# Fitting a minibinder to an excisionase-family protein

The binder covers a mostly helical patch of an excisionase-family DNA binding domain-containing protein from Actinomycetes. Tyrosine, valine and leucine give this surface a greasy middle, while arginines and a histidine line its edges. All structures here are computed, and whether a swap helps or hurts binding is a prediction that no measurement has checked.

Target sequence: MVDVQVPREEQQLLLRVEEAAARLGIGRSLMYRLVLSGEVESVHVGRLRRIPAECLAEHVARLRAGVRSAEVE

Starting binder, 93 residues: SLSAMEQLEIARAEAEELEKGEPASTKRTIRNIVDMAMEFVGAVEAAPTENAIENLEGFRDAVKAFAENPGSPKNVKKVAKVIISIVEGVLAQ

Computed backbone of the complex, before any changes:
């Protein structure tokens, strides 16, 4: 089956921390807190610290799950 | 006098002692504070660009949040305070 979706040229698999913060719509300080606590996973490519885009999606999913749980109670 | 990176190596050794007996999440936070301090201070010392300095400032503010949060584990706060002192010295230059 042919996938007719056009690949998004702007989509990156690994983001700089400031790019990840922009993607989430938050400041660098809050992004660094999430990375420091391990709530958002980071990896190294050589000496460069990068944030997998998938880890941002997982973080958003956790935030959504927390809201749904609070609304039920 | 000791350079910021030498101070950070001493802080790393101290942090390794402080994390003993702590939960995995606390060990992870302590290690990340020290590792990221070395990364950001190292970047500023290699090239004090506006972006490198802004990254270090954002990192310092994040570490301050851990130091100021009453819910942070005691040993996270201890490491955070040492790292803040070193980072503020770098930023004052």
């Amino acid at each position: 089956m042919v996938d007719v979706q056009v690949p998004r040229e702007e989509q990156q698999l690994l983001l700089r921390v400031e790019e990840a913060a922009a993607r989430l719509g938050i400041g660098r300080s809050l992004m660094y807190r999430l990375v420091l606590s391990g709530e958002v996973e980071s990896v190294h490519v050589g000496r460069l610290r990068r944030i997998p885009a998938e880890c941002l999606a997982e973080h958003v999913a956790r935030l959504r799950a927390g809201v749904r749980s609070a609304e039920v109670e | 006098s000791l350079s910021a990176m030498e101070q950070l190596e001493i802080a790393r050794a101290e942090a390794e002692e402080l994390e003993k007996g702590e939960p995995a999440s606390t060990k992870r936070t302590i290690r990340n504070i020290v590792d990221m301090a070395m990364e950001f201070v190292g970047a500023v010392e290699a090239a004090p660009t506006e972006n490198a300095i802004e990254n270090l400032e954002g990192f310092r503010d994040a570490v301050k949040a851990f130091a100021e949060n009453p819910g942070s584990p005691k040993n996270v706060k201890k490491v955070a305070k040492v790292i803040i002192s070193i980072v503020e010295g770098v930023l004052a230059q």

The binder's second and third helices lie across the target's helical residues R28, S29, Y32, R33, V35, L36 and S37, and reach H44 and R49 on its strands. Each design makes one swap in the reference, which is the best design so far and is initially the starting binder.

## 1. What does swapping F to I at position 66 do?

Predicted affinity is lower. On the binder's third helix, F66 rests against the target's R33, L36 and S37, whereas isoleucine reaches only L36. The broad aromatic ring probably spans a stretch of surface that a shorter, branched side chain cannot cover. F66 stays.

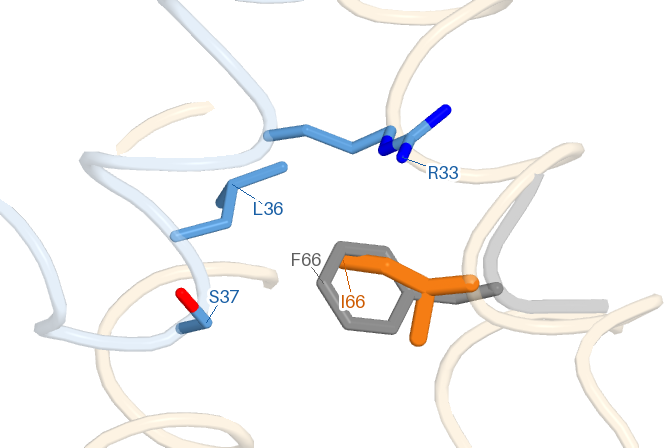
F to I at position 66 beside the target's R33, L36 and S37, with the old side chain gray, the new one orange and target residues blue. Only one of the repeated predictions is pictured each time, with dashes for its possible hydrogen bonds; the discussion ignores those that don't recur across predictions.

## 2. How does G to A at position 58 fare?

This design is a better predicted binder. Glycine, in the third helix, only grazes the target's S29 and Y32, while alanine sits against both and against R28. Its methyl group likely fills a small gap, and alanine also favors a helix more than glycine does. The design with A58 becomes the reference.

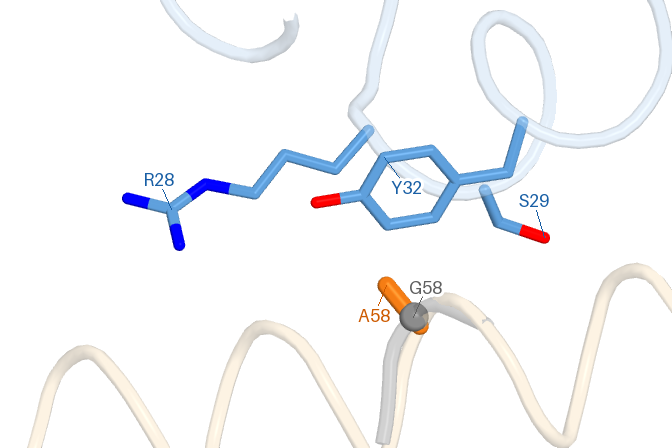
G to A at position 58, with the target's R28, S29 and Y32.

## 3. What follows from M to F at position 36?

The swap is a predicted loss. Both side chains, projecting from the second helix, contact the target's Y32, V35, L36 and R49, but the binder's E39 now loses its hydrogen bond to the target's H44. Flexible methionine may mold itself to this site in a way a rigid ring cannot. The reference keeps M36.

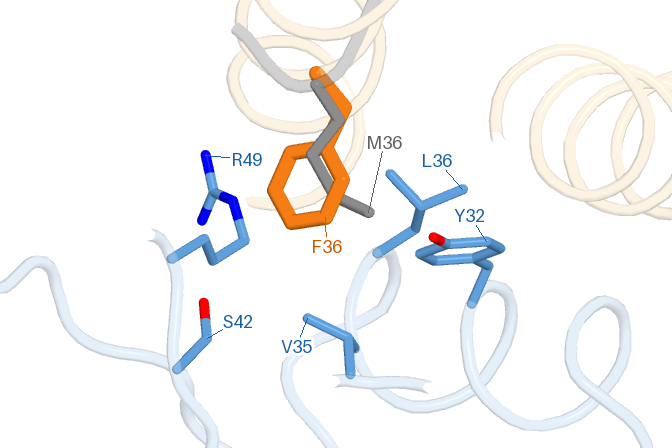
M to F at position 36, with the target's Y32, V35, L36, S42 and R49.

## 4. Does G to E at position 42 matter?

Predicted binding is about the same. This second-helix glycine has no lasting contact with the target, and glutamate just brushes the target's R47. The charges are complementary, but so glancing an encounter probably adds little. The swap is not kept.

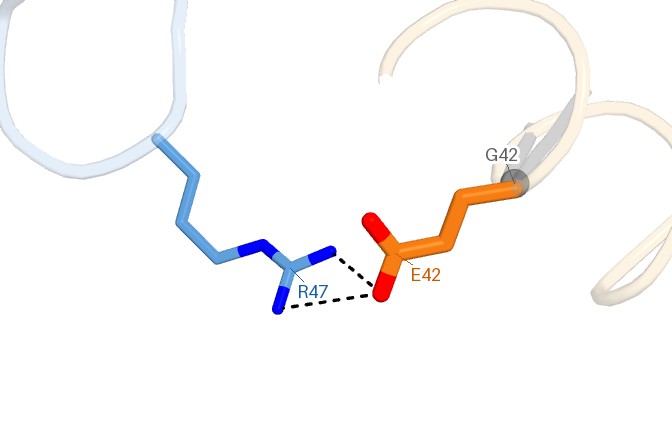
G to E at position 42, with the target's R47.

## 5. What about K to E at position 74?

Predicted affinity is essentially unchanged. Neither residue makes steady contact with the target from this spot on the fourth helix, which may be why reversing the charge matters so little. A hydrogen bond appears elsewhere, from the binder's T29 to the backbone of the target's L36, without evident benefit. The reference stands.

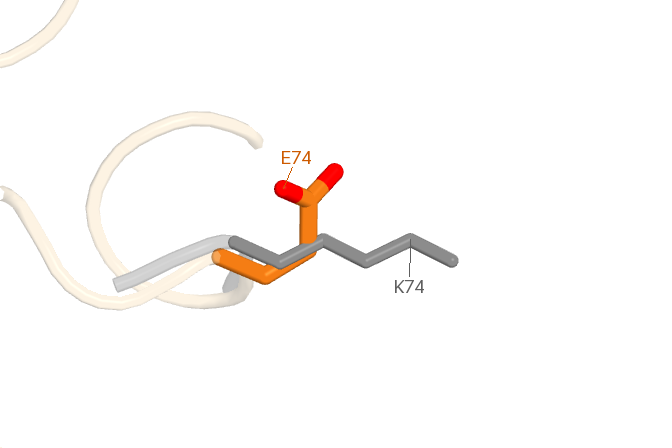
K to E at position 74, with no target residue near enough to draw.

## 6. Where does V to F at position 90 lead?

The design is level with the reference by the score. This position also lies on the fourth helix, and the larger ring finds no more of the target than valine does. The binder's M36 loses touch with the target's Y32, at no apparent cost. V90 is retained.

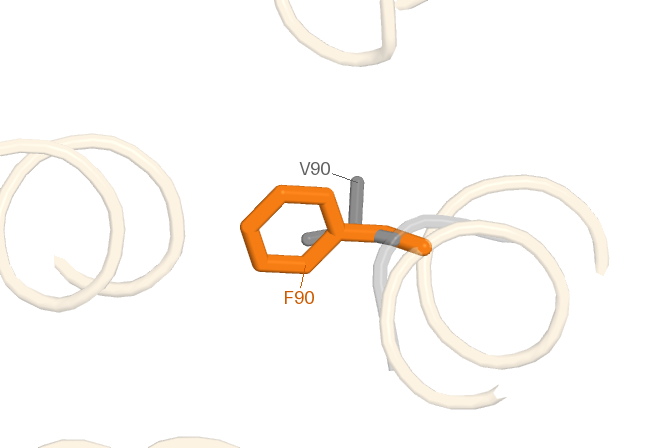
V to F at position 90, with no target residue within drawing range.

## 7. What happens with F to V at position 40?

Predicted binding is stronger. Valine keeps the contact that phenylalanine makes from the second helix to the target's Y32. Nearby, the binder's N55 trades its hydrogen bond to Y32 for packing against it, and the binder's N51 gains a hydrogen bond to the target's E18.

The smaller side chain may let the neighboring helix settle more comfortably around the tyrosine. This design, carrying both V40 and A58, is the new reference.

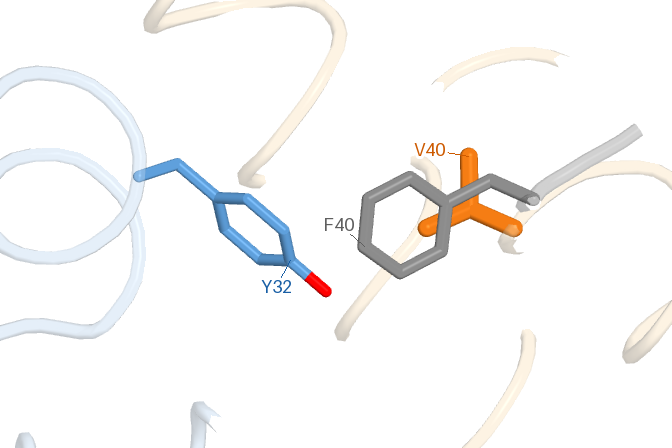
F to V at position 40, with the target's Y32.

## 8. How does A to M at position 62 turn out?

It gives a poorer predicted binder. Alanine on the third helix lies against the target's Y32 and R33. Methionine keeps both, adds L36 and makes a backbone hydrogen bond to S29, while the binder's N51 picks up further contacts with the target's E18 and R28.

However, the binder's N32 loses its hydrogen bond to the target's V35 backbone, and the binder's M36 and F59 part from the target's R49 and L36, respectively. The extra bulk seems to push the rest of the interface out of place. A62 stays.

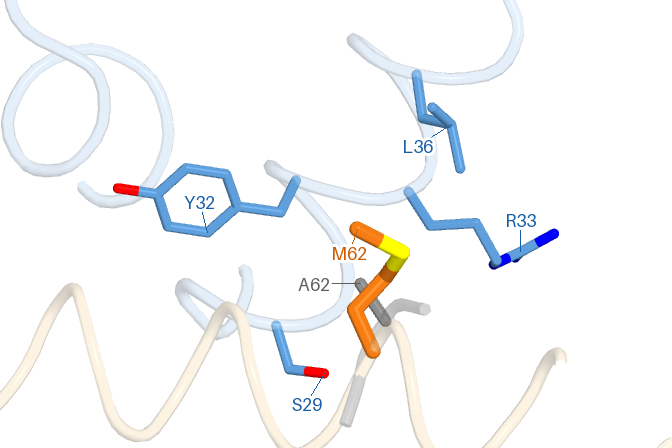
A to M at position 62, with the target's S29, Y32, R33 and L36.

## 9. What is the effect of N to W at position 51?

Predicted affinity drops. From the third helix, asparagine hydrogen bonds to the target's E18 and R28, whereas tryptophan merely leans on E18. The binder's N55 also loses its bond to E18 and its packing on Y32, although the binder's A62 gains a backbone bond to the target's S29. A small amide, able both to donate and to accept hydrogen bonds, probably suits this charged pair better. N51 remains.

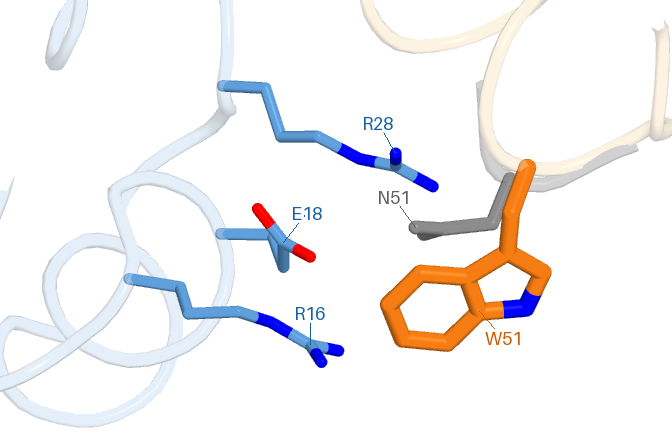
N to W at position 51, with the target's R16, E18 and R28.

## 10. What comes of A to V at position 58?

The design is inferior by the score. Valine touches the same target residues as alanine, R28, S29 and Y32. Yet the binder's V40 comes away from Y32, and its N51 loses the hydrogen bonds to both E18 and R28. Taken with the glycine result, this suggests room for one methyl group and little more. The reference keeps A58.

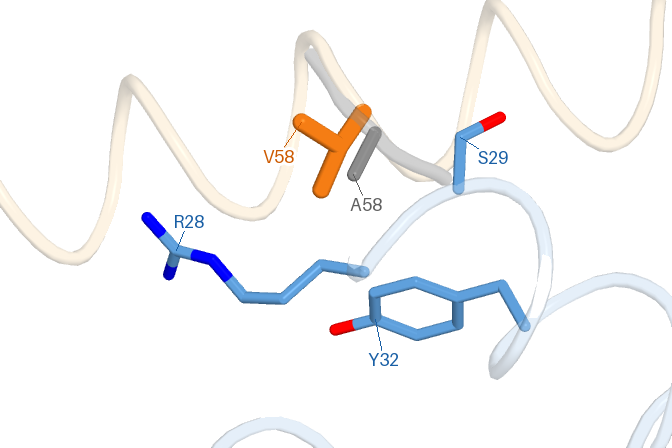
A to V at position 58, with the target's R28, S29 and Y32.

## 11. Does D to E at position 61 make a difference?

There is no clear predicted gain or loss. Either acid only skims the target's S29 from the third helix. Farther off, the binder's E39 gives up its bond to H44 and its packing on R49, instead touching the target's L48 and bonding to the R49 backbone. The binder's N32 gains a bond to R49, and its M36 leaves the target's V35. These shifts may offset one another, and the swap is not adopted.

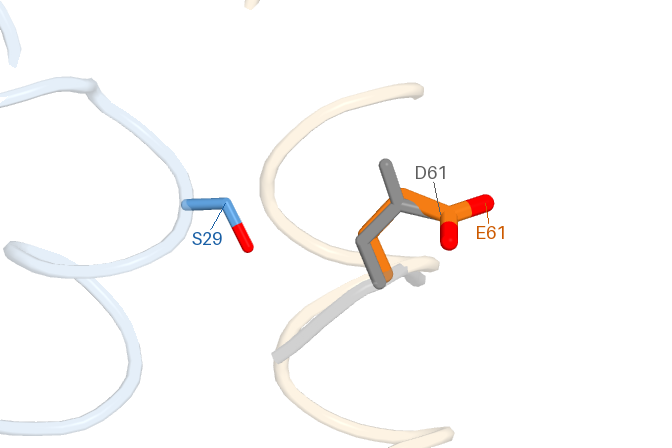
D to E at position 61, with the target's S29.

## 12. How does N to M at position 55 compare?

Predicted affinity holds about steady. This third-helix asparagine hydrogen bonds to the target's E18 and R28 and rests on Y32. Methionine cannot make those bonds, but lies against all three residues and V17 as well, while the binder's A62 gains a backbone bond to the target's S29. Wider nonpolar contact plausibly makes up for the missing polar links. The reference retains N55.

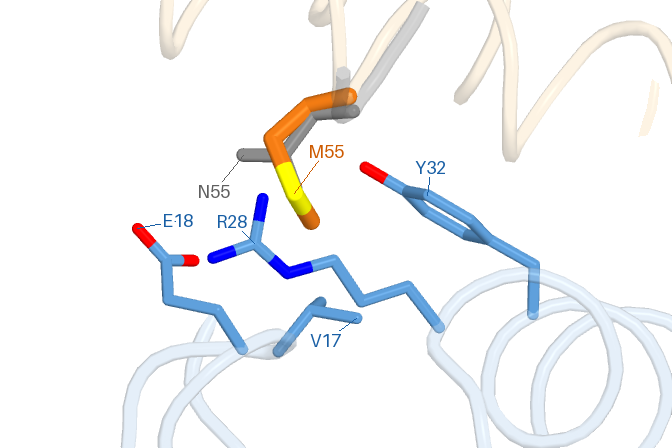
N to M at position 55, with the target's V17, E18, R28 and Y32.

## 13. What does I to L at position 33 change?

The two designs are comparable predicted binders. Isoleucine and leucine each meet the target's L36 from the second helix. They share the same size and greasy character, and the site appears indifferent to where the chain branches. I33 stays in place.

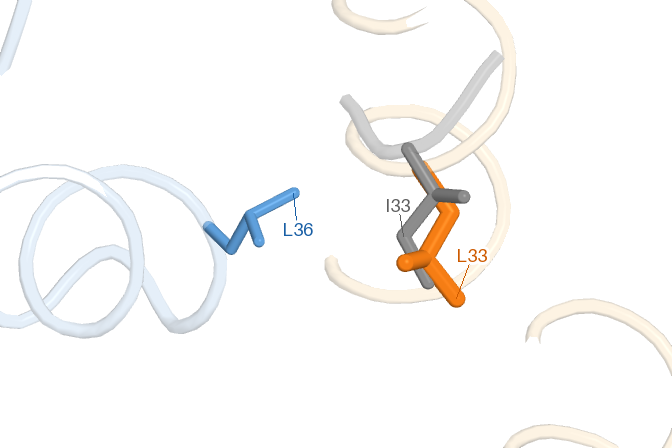
I to L at position 33, with the target's L36.

## 14. What results from N to F at position 32?

Predicted binding is far weaker. On the second helix, asparagine hydrogen bonds to the backbone of the target's V35 and L36. Phenylalanine lies against those residues and R49, but its ring cannot form the bonds. The binder's M36 also loses contact with V35 and L36.

The binder's E39 moves from the target's H44 to L48, the R49 backbone and a salt bridge with R50. Design 11 tolerates a partly similar move, so the lost backbone bonds and displaced M36 are the likelier causes. N32 is kept.

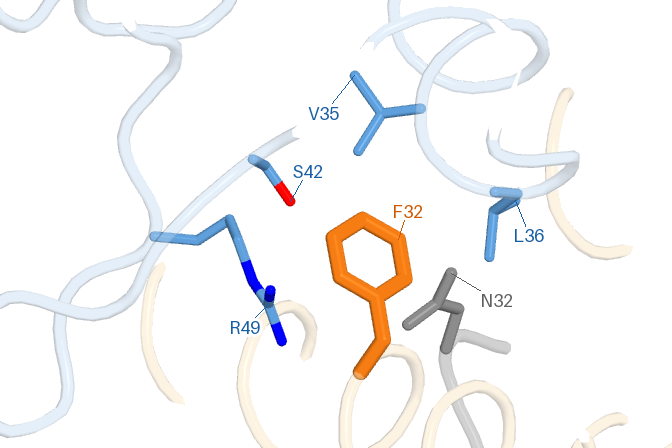
N to F at position 32, with the target's V35, L36, S42 and R49.

## 15. What happens on swapping A to G at position 65?

Predicted binding hardly changes. Alanine on the third helix touches the target's R33, and glycine has no stable contact. That methyl group seems to contribute little, perhaps because the binder's A62 and F66 also cover R33. The reference is unchanged.

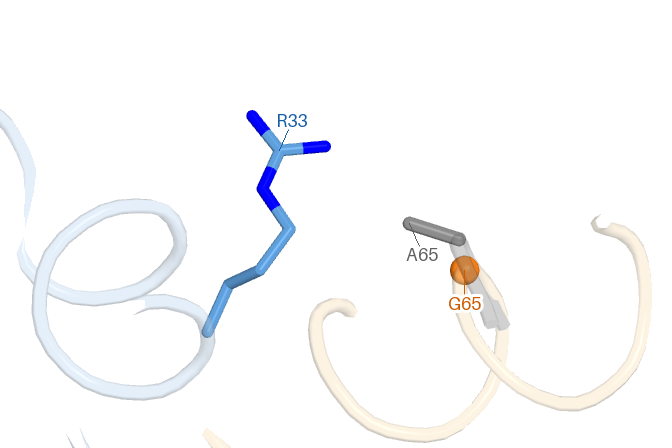
A to G at position 65, with the target's R33.

## 16. How does A to L at position 62 fare?

The result is a large predicted loss. Alanine fits against the target's Y32 and R33, but with leucine the modelling finds no reliable arrangement of the complex, so there are no new contacts to interpret. Since methionine also does worse here, the space is probably tight, and branched leucine may be less able to bend away. A62 stays.

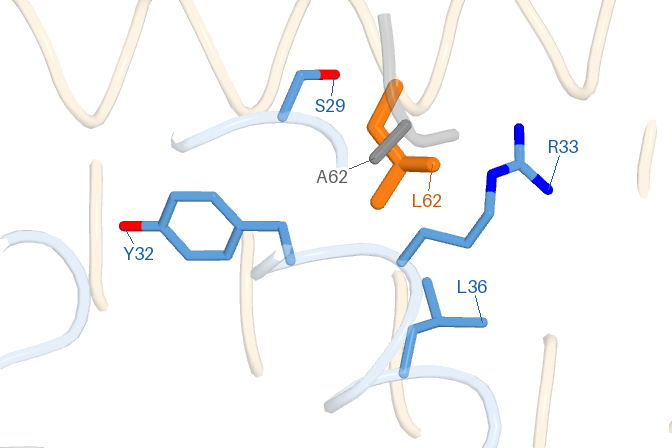
A to L at position 62, with the target's S29, Y32, R33 and L36.

## The best design overall

Design 7 is the best, combining G to A at position 58 with F to V at position 40. It is a far better predicted binder than the start, and its interface is modelled with confidence.

Final sequence: SLSAMEQLEIARAEAEELEKGEPASTKRTIRNIVDMAMEVVGAVEAAPTENAIENLEAFRDAVKAFAENPGSPKNVKKVAKVIISIVEGVLAQ

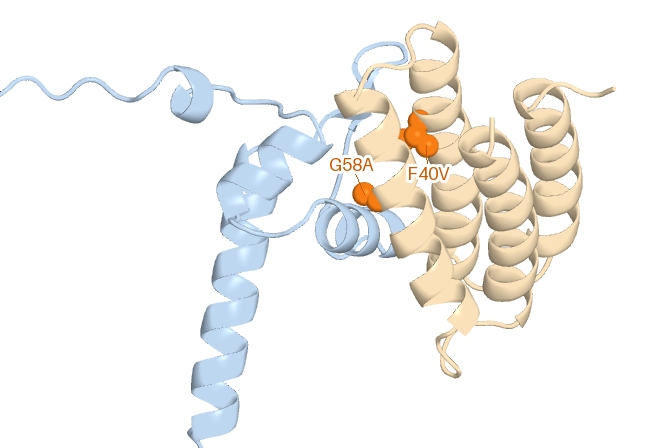
The whole final complex, with the target pale blue, the binder pale orange and the side chains that differ from the start as orange spheres.

## What this target wants from a binder

The predictions favor a close, uncrowded fit around the target's Y32. On the binder, that means alanine at 58, alanine at 62 and valine over phenylalanine at 40. Around the target's L36, they favor flexible methionine at 36, an aromatic ring at 66 and isoleucine or leucine at 33. The binder's F59 bridges Y32 and L36, though no swap tests it.

Polar contacts frame this core. The predictions favor asparagine at binder position 32, bonding to the V35 and L36 backbone, and at 51, facing E18 and R28. Position 55 accepts asparagine or methionine. The binder's E39 and E54 form salt bridges with the target's R49 and R28, respectively, but are also untested.

The swaps tried at binder positions 42, 61, 65, 74 and 90 make little predicted difference. The main thing to avoid is added bulk where the fit is already close: valine at 58, methionine or leucine at 62, and aromatic rings at 32, 36 or 51.